# An antibody interface on a Geomicrobium HPr domain

The target is an HPr domain-containing protein from an unclassified Geomicrobium, or possibly one domain of it: MREAQIITIQLDENQTIFELSHCLSRYKSEVFVKKRVGGALYDVNLKSVLGLINLQLKNDDVVTVYAVGHDSREAVEAAVDFLS

The starting binder is an antibody Fv: VH: EVQLQESGPSLVKPSQTLSLTCSVTGDYSFVHKKSWIRKFPGNKLEYMGYIKYTGSTYYHPSLKSRISITRDTSKNQYYLQLNSVTTEDTATYYCASNQTSVWGAGTTVTVSS VL: DIVLTQSPATLSVTPGDSVSLSCRASQSIDKVLHWYQQKSHESPRLLIKYASQLESGIPSRFSGSGSGTDFTLSINSVETEDFGMYFCQQDLRLPYTFGGGTKLEIK

Structure prediction before any mutation:
Amino acid sequence: MREAQIITIQLDENQTIFELSHCLSRYKSEVFVKKRVGGALYDVNLKSVLGLINLQLKNDDVVTVYAVGHDSREAVEAAVDFLS
Amino acid sequence: EVQLQESGPSLVKPSQTLSLTCSVTGDYSFVHKKSWIRKFPGNKLEYMGYIKYTGSTYYHPSLKSRISITRDTSKNQYYLQLNSVTTEDTATYYCASNQTSVWGAGTTVTVSS
Amino acid sequence: DIVLTQSPATLSVTPGDSVSLSCRASQSIDKVLHWYQQKSHESPRLLIKYASQLESGIPSRFSGSGSGTDFTLSINSVETEDFGMYFCQQDLRLPYTFGGGTKLEIK
């Protein structure tokens, strides 16, 4: 099963990308974020710390969050709540 | 299942501070933002702001100088404080969670002399 | 700020009629539009999220469509319990905003 939602990034200084990866580890679905930066399309696994470091999420970015797996709806909802 | 209940005074005098409490039950994850929304006479809704699980807040620009949203995680309670109220602040106040999918019952506050 | 304009302001119908309620955004919000129902003396109830996703426990006679700036809530065969206020809401961009509402009333 696949779920996708579009959000605007609103992270605060006390949120870390490592917390996101850890928070999502309870879900079996793979969870991704898509972002276009200057013509380049990034499609990054949110459970991957290295991928998250390279993504350079900035507040007010509009991104697509999606997940693939049996608990994809719950996983997307958790990621969206964290990121927006 | 997440449930929210607002409480506080039903009448506040102009220039005073409006203080409301949102009591939350059934939220075992604690990651969901808690939002305050108000409905004016005439059915106009205004999103006032939120508090994240980290304690970080967002406030509507028109309210930023006089609004405060805080929490007590040990009691699972969330608080709205609105300073220097006028009659224009008369409204029904709601707290909400889970991307505003779960709303409290609301509490009506009248600002009047 | 993103302005959501709902029309009509009031819609008078007989139970059994099918209706459509409009919400238009002042700029594109993709599919990030949600529909709420509020009956007298009740809190808002989420019906539809992300333009077309029916919330759990909501009857299948409710449906939503649209993307960008133009959104529709449809009720197939209105029941007496459906009368009340309907609001659209966007939470793509801060400040989050609501439409002015459509009142669905008995004819």

Numbering is sequential along each chain. Binder residues are prefixed heavy or light, and all others belong to the target. Nothing here is measured: the structures are predictions, and every binding outcome is inferred from them.

The site spans helices, strands and their connecting loops. Initially, the heavy chain meets the helical residues E19, D81 and F82, the terminal S84 and the loop from Q10 to Q15. The light chain follows the strand from Q5 to T8 and approaches R73 and E77. Each trial mutates the best design so far, called the template, and is compared with it.

## The D12 loop and the charged helix

Trial 1 makes heavy S56A in CDR-H2, where the serine lies against D12 and hydrogen-bonds to it. Predicted binding is about the same, and the template stands. Alanine still touches D12 but cannot form the bond, which suggests that the hydroxyl is dispensable.

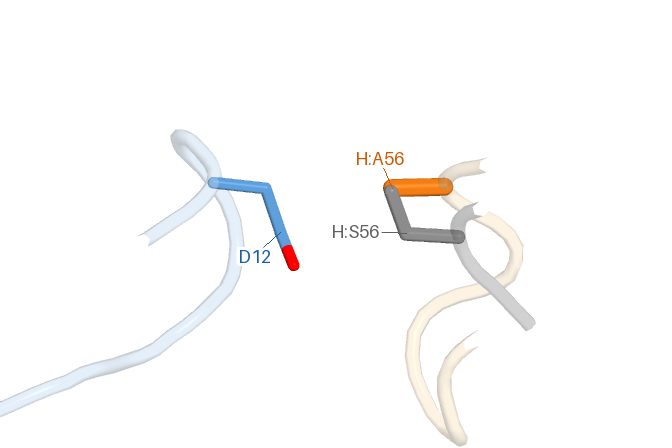
Heavy S56A beside target D12, with the old side chain in gray, the new one in orange and target residues in blue. The close-ups each come from a single predicted structure, whose polar contacts are dashed; the text follows the consensus of the predictions, so the two can differ.

Trial 2, light K49E, reverses the charge of a framework lysine that forms a salt bridge with E77 while lying near the positive R73. The mutation is computed to be unfavorable and is dropped. The variant cannot be placed reliably on the target, so its contacts are unknown. Replacing attraction to E77 with repulsion plausibly costs more than any pairing with R73 returns.

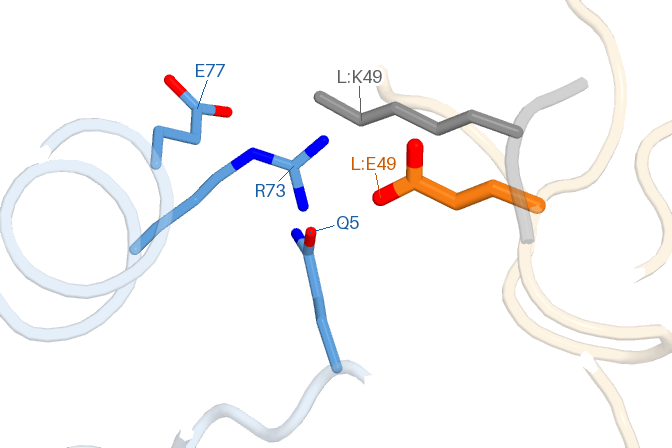
Light K49E with target Q5, R73 and E77.

In trial 3, heavy S56T adds a methyl group to the serine bonded to D12. The prediction is essentially level, so serine stays. Threonine preserves both the bond and the packing, and light L92 gains a contact with V62. The extra methyl appears to be accommodated without benefit.

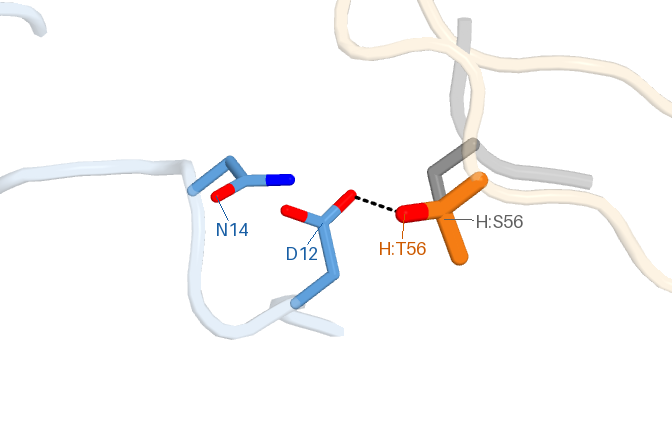
Heavy S56T next to target D12 and N14.

## The N-terminal strand and the interface margins

Trial 4 introduces light L92S in CDR-L3. The leucine rests against I7, and its backbone hydrogen-bonds to T8. The variant is predicted to bind far worse and is discarded. No dependable binding geometry emerges. Serine could in principle make the same backbone bond, so the loss probably reflects a need for the larger nonpolar side chain.

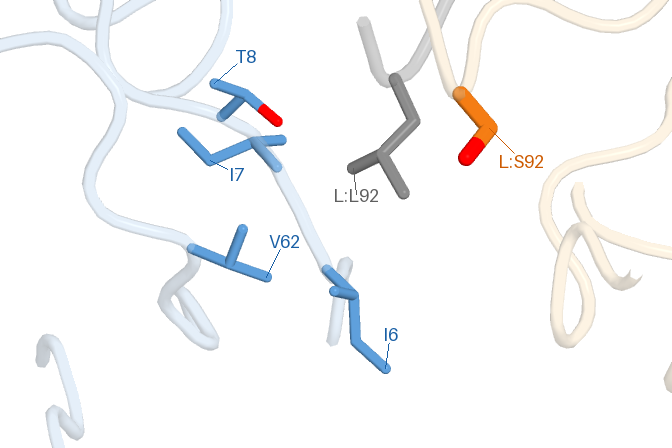
Light L92S among target I6, I7, T8 and V62.

Trial 5, light Q53T, shortens a CDR-L2 glutamine that only grazes E3, A4 and Q5. It is computed to be roughly neutral and is not retained. Threonine makes no persistent contact, while light L92 exchanges I7 for V62. The glutamine's glancing contacts seem to contribute little.

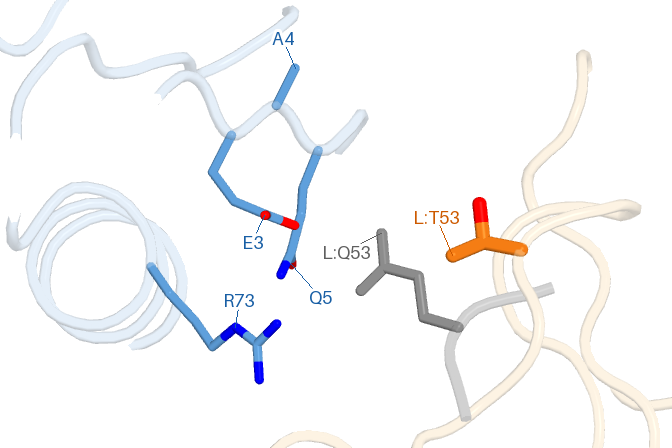
Light Q53T with target E3, A4, Q5 and R73.

Trial 6 replaces the serine bonded to D12 with an aromatic ring, heavy S56Y. Predicted binding hardly changes, and the template is kept. Tyrosine lies against D12 without a hydrogen bond, and heavy Y53 gains packing with E19, while light D30 loses I6 and light K49 loses its bridge to E77. Tolerance of alanine, threonine and tyrosine suggests a roomy, undemanding position.

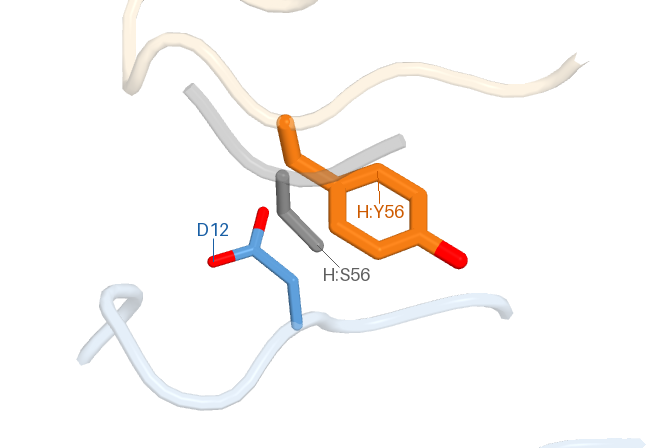
Heavy S56Y beside target D12.

In trial 7, light L92A trims the leucine that touches I7 and bonds through its backbone to T8. The variant comes out far behind in the prediction and is set aside. Its placement on the target is uncertain. Since alanine is nonpolar, the earlier serine result is unlikely to stem from polarity alone; both mutations remove bulk.

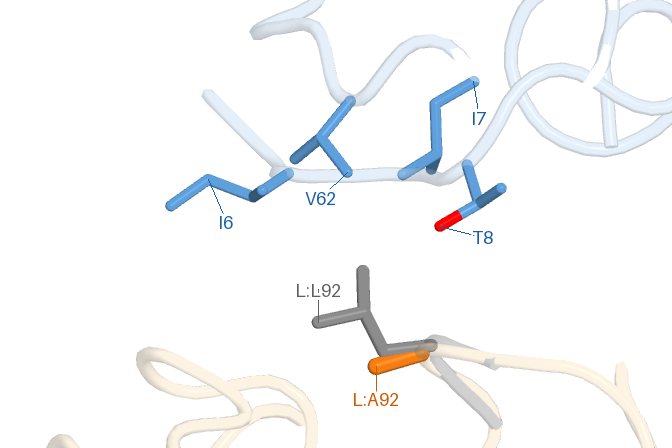
Light L92A superimposed on the template's pose, with target I6, I7, T8 and V62.

Trial 8, light D30E, lengthens a CDR-L1 aspartate that contacts I6. The computed result is about even, leaving the template unchanged. Glutamate merely brushes I6 and V62, light L92 shifts from I7 to V62, and heavy T54 loses N14. Extending the negative charge by one methylene apparently offers nothing to this nonpolar patch.

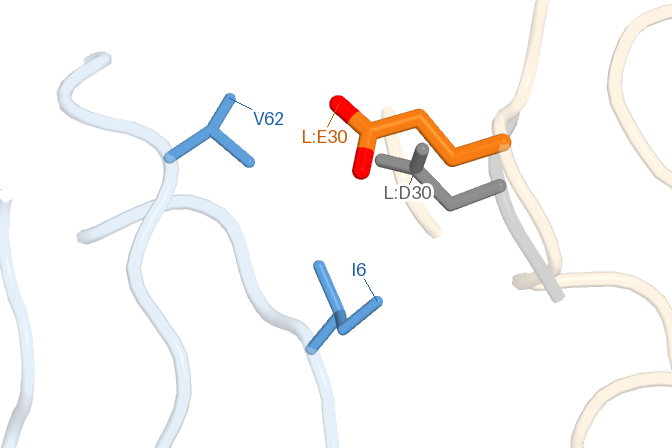
Light D30E near target I6 and V62.

Trial 9 makes light V32I, enlarging a CDR-L1 valine that also sits against I6. The mutation is computed to be strongly unfavorable, and valine is retained. The model gives no trustworthy arrangement of the complex from which to read a cause. One possibility is that the fit against I6 leaves no room for another carbon.

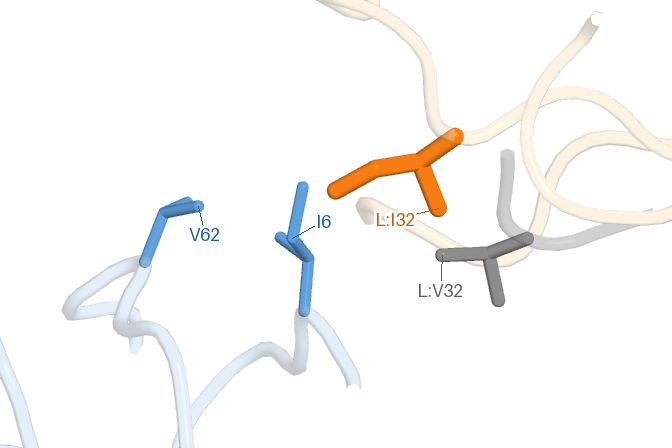
Light V32I facing target I6 and V62.

Trial 10, heavy S101T, alters a CDR-H3 serine with no lasting target contact. The variant is predicted to bind about as well as the template and is not adopted. Threonine likewise makes no stable contact, which probably explains the indifference, although heavy T54 now touches D12.

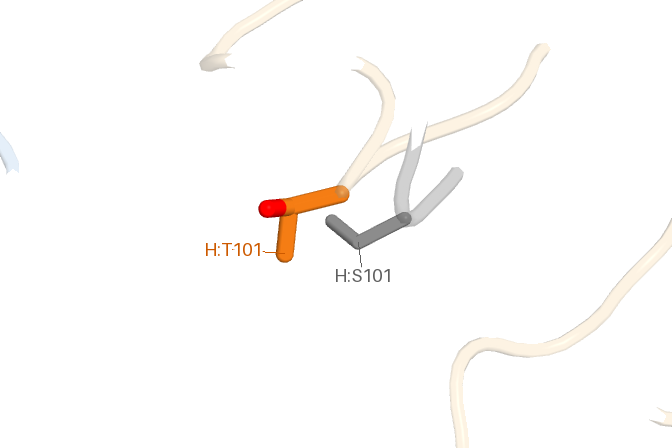
Heavy S101T, with no target residue near enough to be drawn.

In trial 11, light D30N converts the aspartate against I6 into a neutral amide of similar size. It comes out ahead in the prediction and becomes the template. Asparagine itself only skims V62, but elsewhere heavy S29 meets R26, heavy H32 meets A78, and light K49 forms a salt bridge with E3. Because glutamate made little difference here, removal of the charge is a plausible cause, perhaps easing the approach to a nonpolar patch on an acidic target.

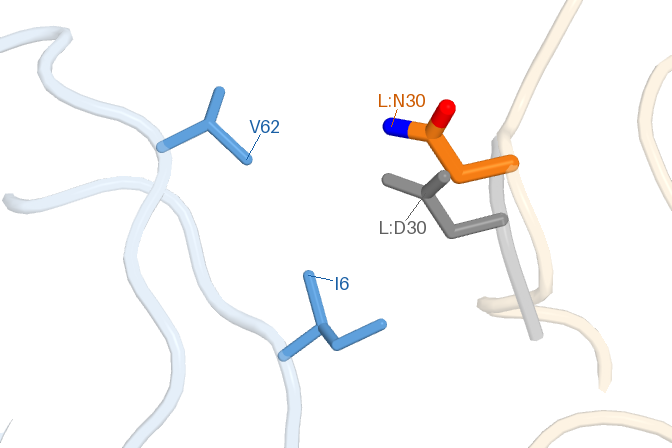
Light D30N near target I6 and V62.

## The helical face and the CDR-L3 contacts

Trial 12 adds heavy F30W in CDR-H1, where the phenylalanine has no consistent contact with the target. The mutation is computed to be favorable and joins light D30N in the template. Tryptophan reaches C23, heavy V31 gains F82, heavy Y53 gains Q15, and heavy K52 bonds to the S84 backbone, while heavy S29 releases R26. The larger ring probably spans a gap to the helix and helps neighboring residues settle.

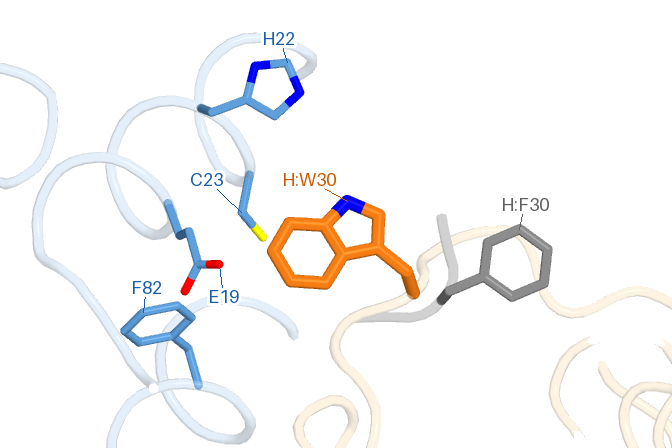
Heavy F30W with target E19, H22, C23 and F82.

Trial 13 applies light L92A to this template, in which the leucine's only steady contact is its backbone bond to T8. The variant is predicted to bind far worse and is rejected. That bond disappears, light V32 and light Y50 lose I6, and light L94 loses Q10. New contacts join heavy T54 to Q15, light Q53 to E3 and the light L54 backbone to R73, but do not compensate. Leucine's bulk may therefore hold the light chain in position along the strand, even when its own packing on the target is not evident.

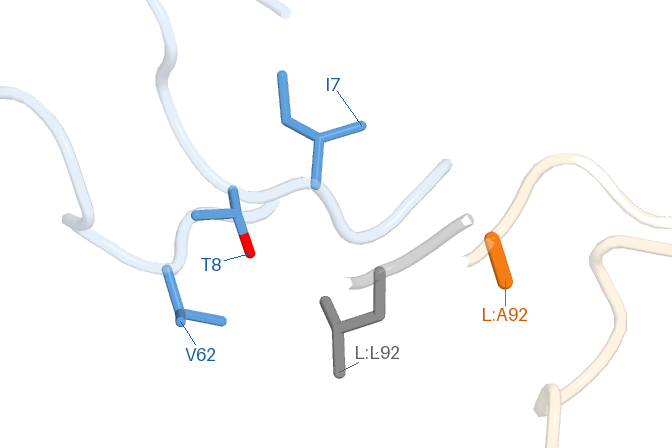
Light L92A with target I7, T8 and V62.

Trial 14, heavy Y53F, removes the hydroxyl from a CDR-H2 tyrosine that touches Q15, E19 and F82 and hydrogen-bonds to E19. The variant comes out far ahead in the prediction and becomes the template. Phenylalanine nestles against E19, C23 and F82, and the CDR-H1 contacts rearrange. Heavy D27 forms a salt bridge with R26 and heavy Y28 bonds to the backbones of H22 and C23, while heavy W30 gives up C23 and heavy V31 gives up A78 and F82. A wholly nonpolar ring likely suits the C23 and F82 patch, and the new CDR-H1 bonds may more than repay the lost one.

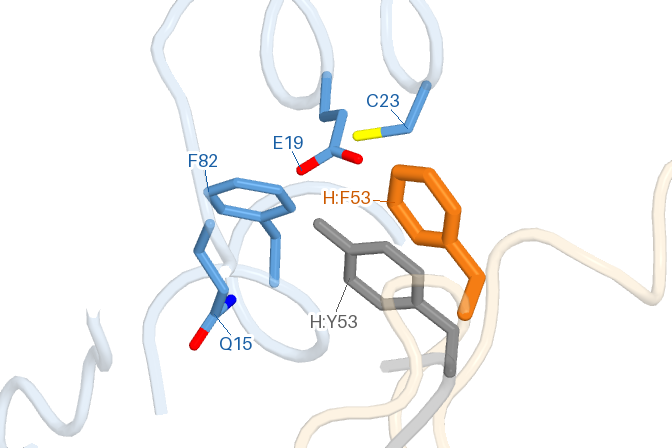
Heavy Y53F among target Q15, E19, C23 and F82.

Trial 15 makes light L94F, replacing a CDR-L3 leucine that leans on Q10. The mutation is computed to be highly unfavorable and is not carried forward. Phenylalanine finds no stable contact. Across the interface, heavy D27 and heavy Y28 lose their new bonds, and heavy W30 and heavy V31 resume their previous packing. The rigid ring may fit poorly beside Q10 and shift the whole Fv, although the contacts alone do not establish this.

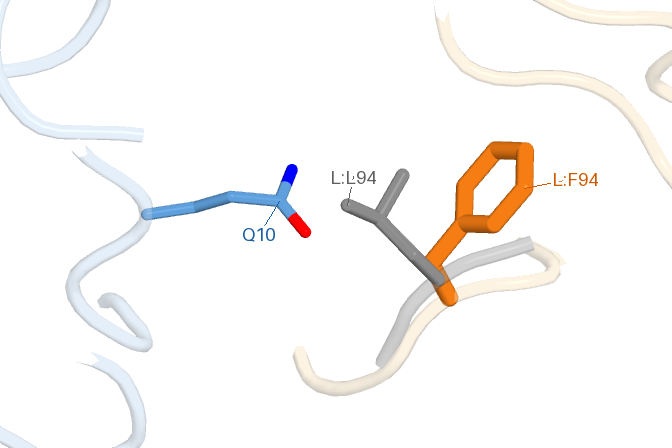
Light L94F beside target Q10.

## The interface as a whole

The best design combines light D30N with heavy F30W/Y53F. Its interface is modelled with confidence, and it is predicted to bind far better than the starting Fv.

Its sequence is: VH: EVQLQESGPSLVKPSQTLSLTCSVTGDYSWVHKKSWIRKFPGNKLEYMGYIKFTGSTYYHPSLKSRISITRDTSKNQYYLQLNSVTTEDTATYYCASNQTSVWGAGTTVTVSS VL: DIVLTQSPATLSVTPGDSVSLSCRASQSINKVLHWYQQKSHESPRLLIKYASQLESGIPSRFSGSGSGTDFTLSINSVETEDFGMYFCQQDLRLPYTFGGGTKLEIK

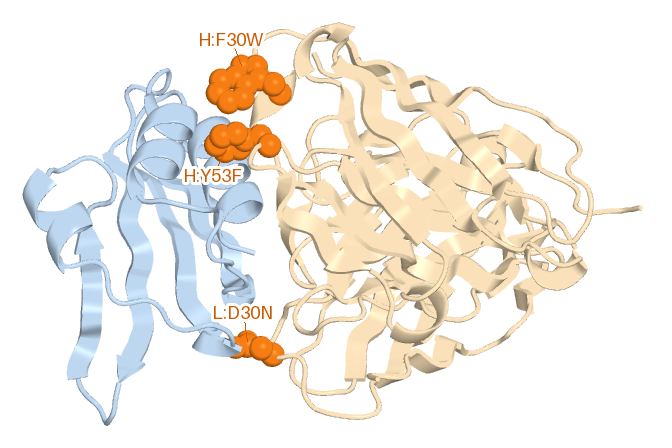
The final complex, with the target in pale blue, the binder in pale orange and the side chains of light D30N and heavy F30W/Y53F as orange spheres.

On the helical face, the predictions favor aromatic side chains: phenylalanine rather than tyrosine at heavy 53, against E19, C23 and F82, and tryptophan at heavy 30, which finally rests on H22. Polar contacts surround them, including heavy D27 with R26, heavy Y28 with the helix backbone, heavy H32 with D81 and heavy K52 with Q15, although no mutation tests these directly.

Along the strand and adjoining loop, the predictions favor aliphatic residues of particular sizes, namely valine at light 32 and leucine at light 92 and light 94. They also prefer neutral asparagine to an acid at light 30, and lysine to glutamate at light 49, whose final partner is E3. The changes to avoid are shrinking light 92, enlarging light 32 or light 94, and reversing the charge at light 49. The substitutions tried at heavy 56, heavy 101 and light 53 are tolerated but bring no predicted gain.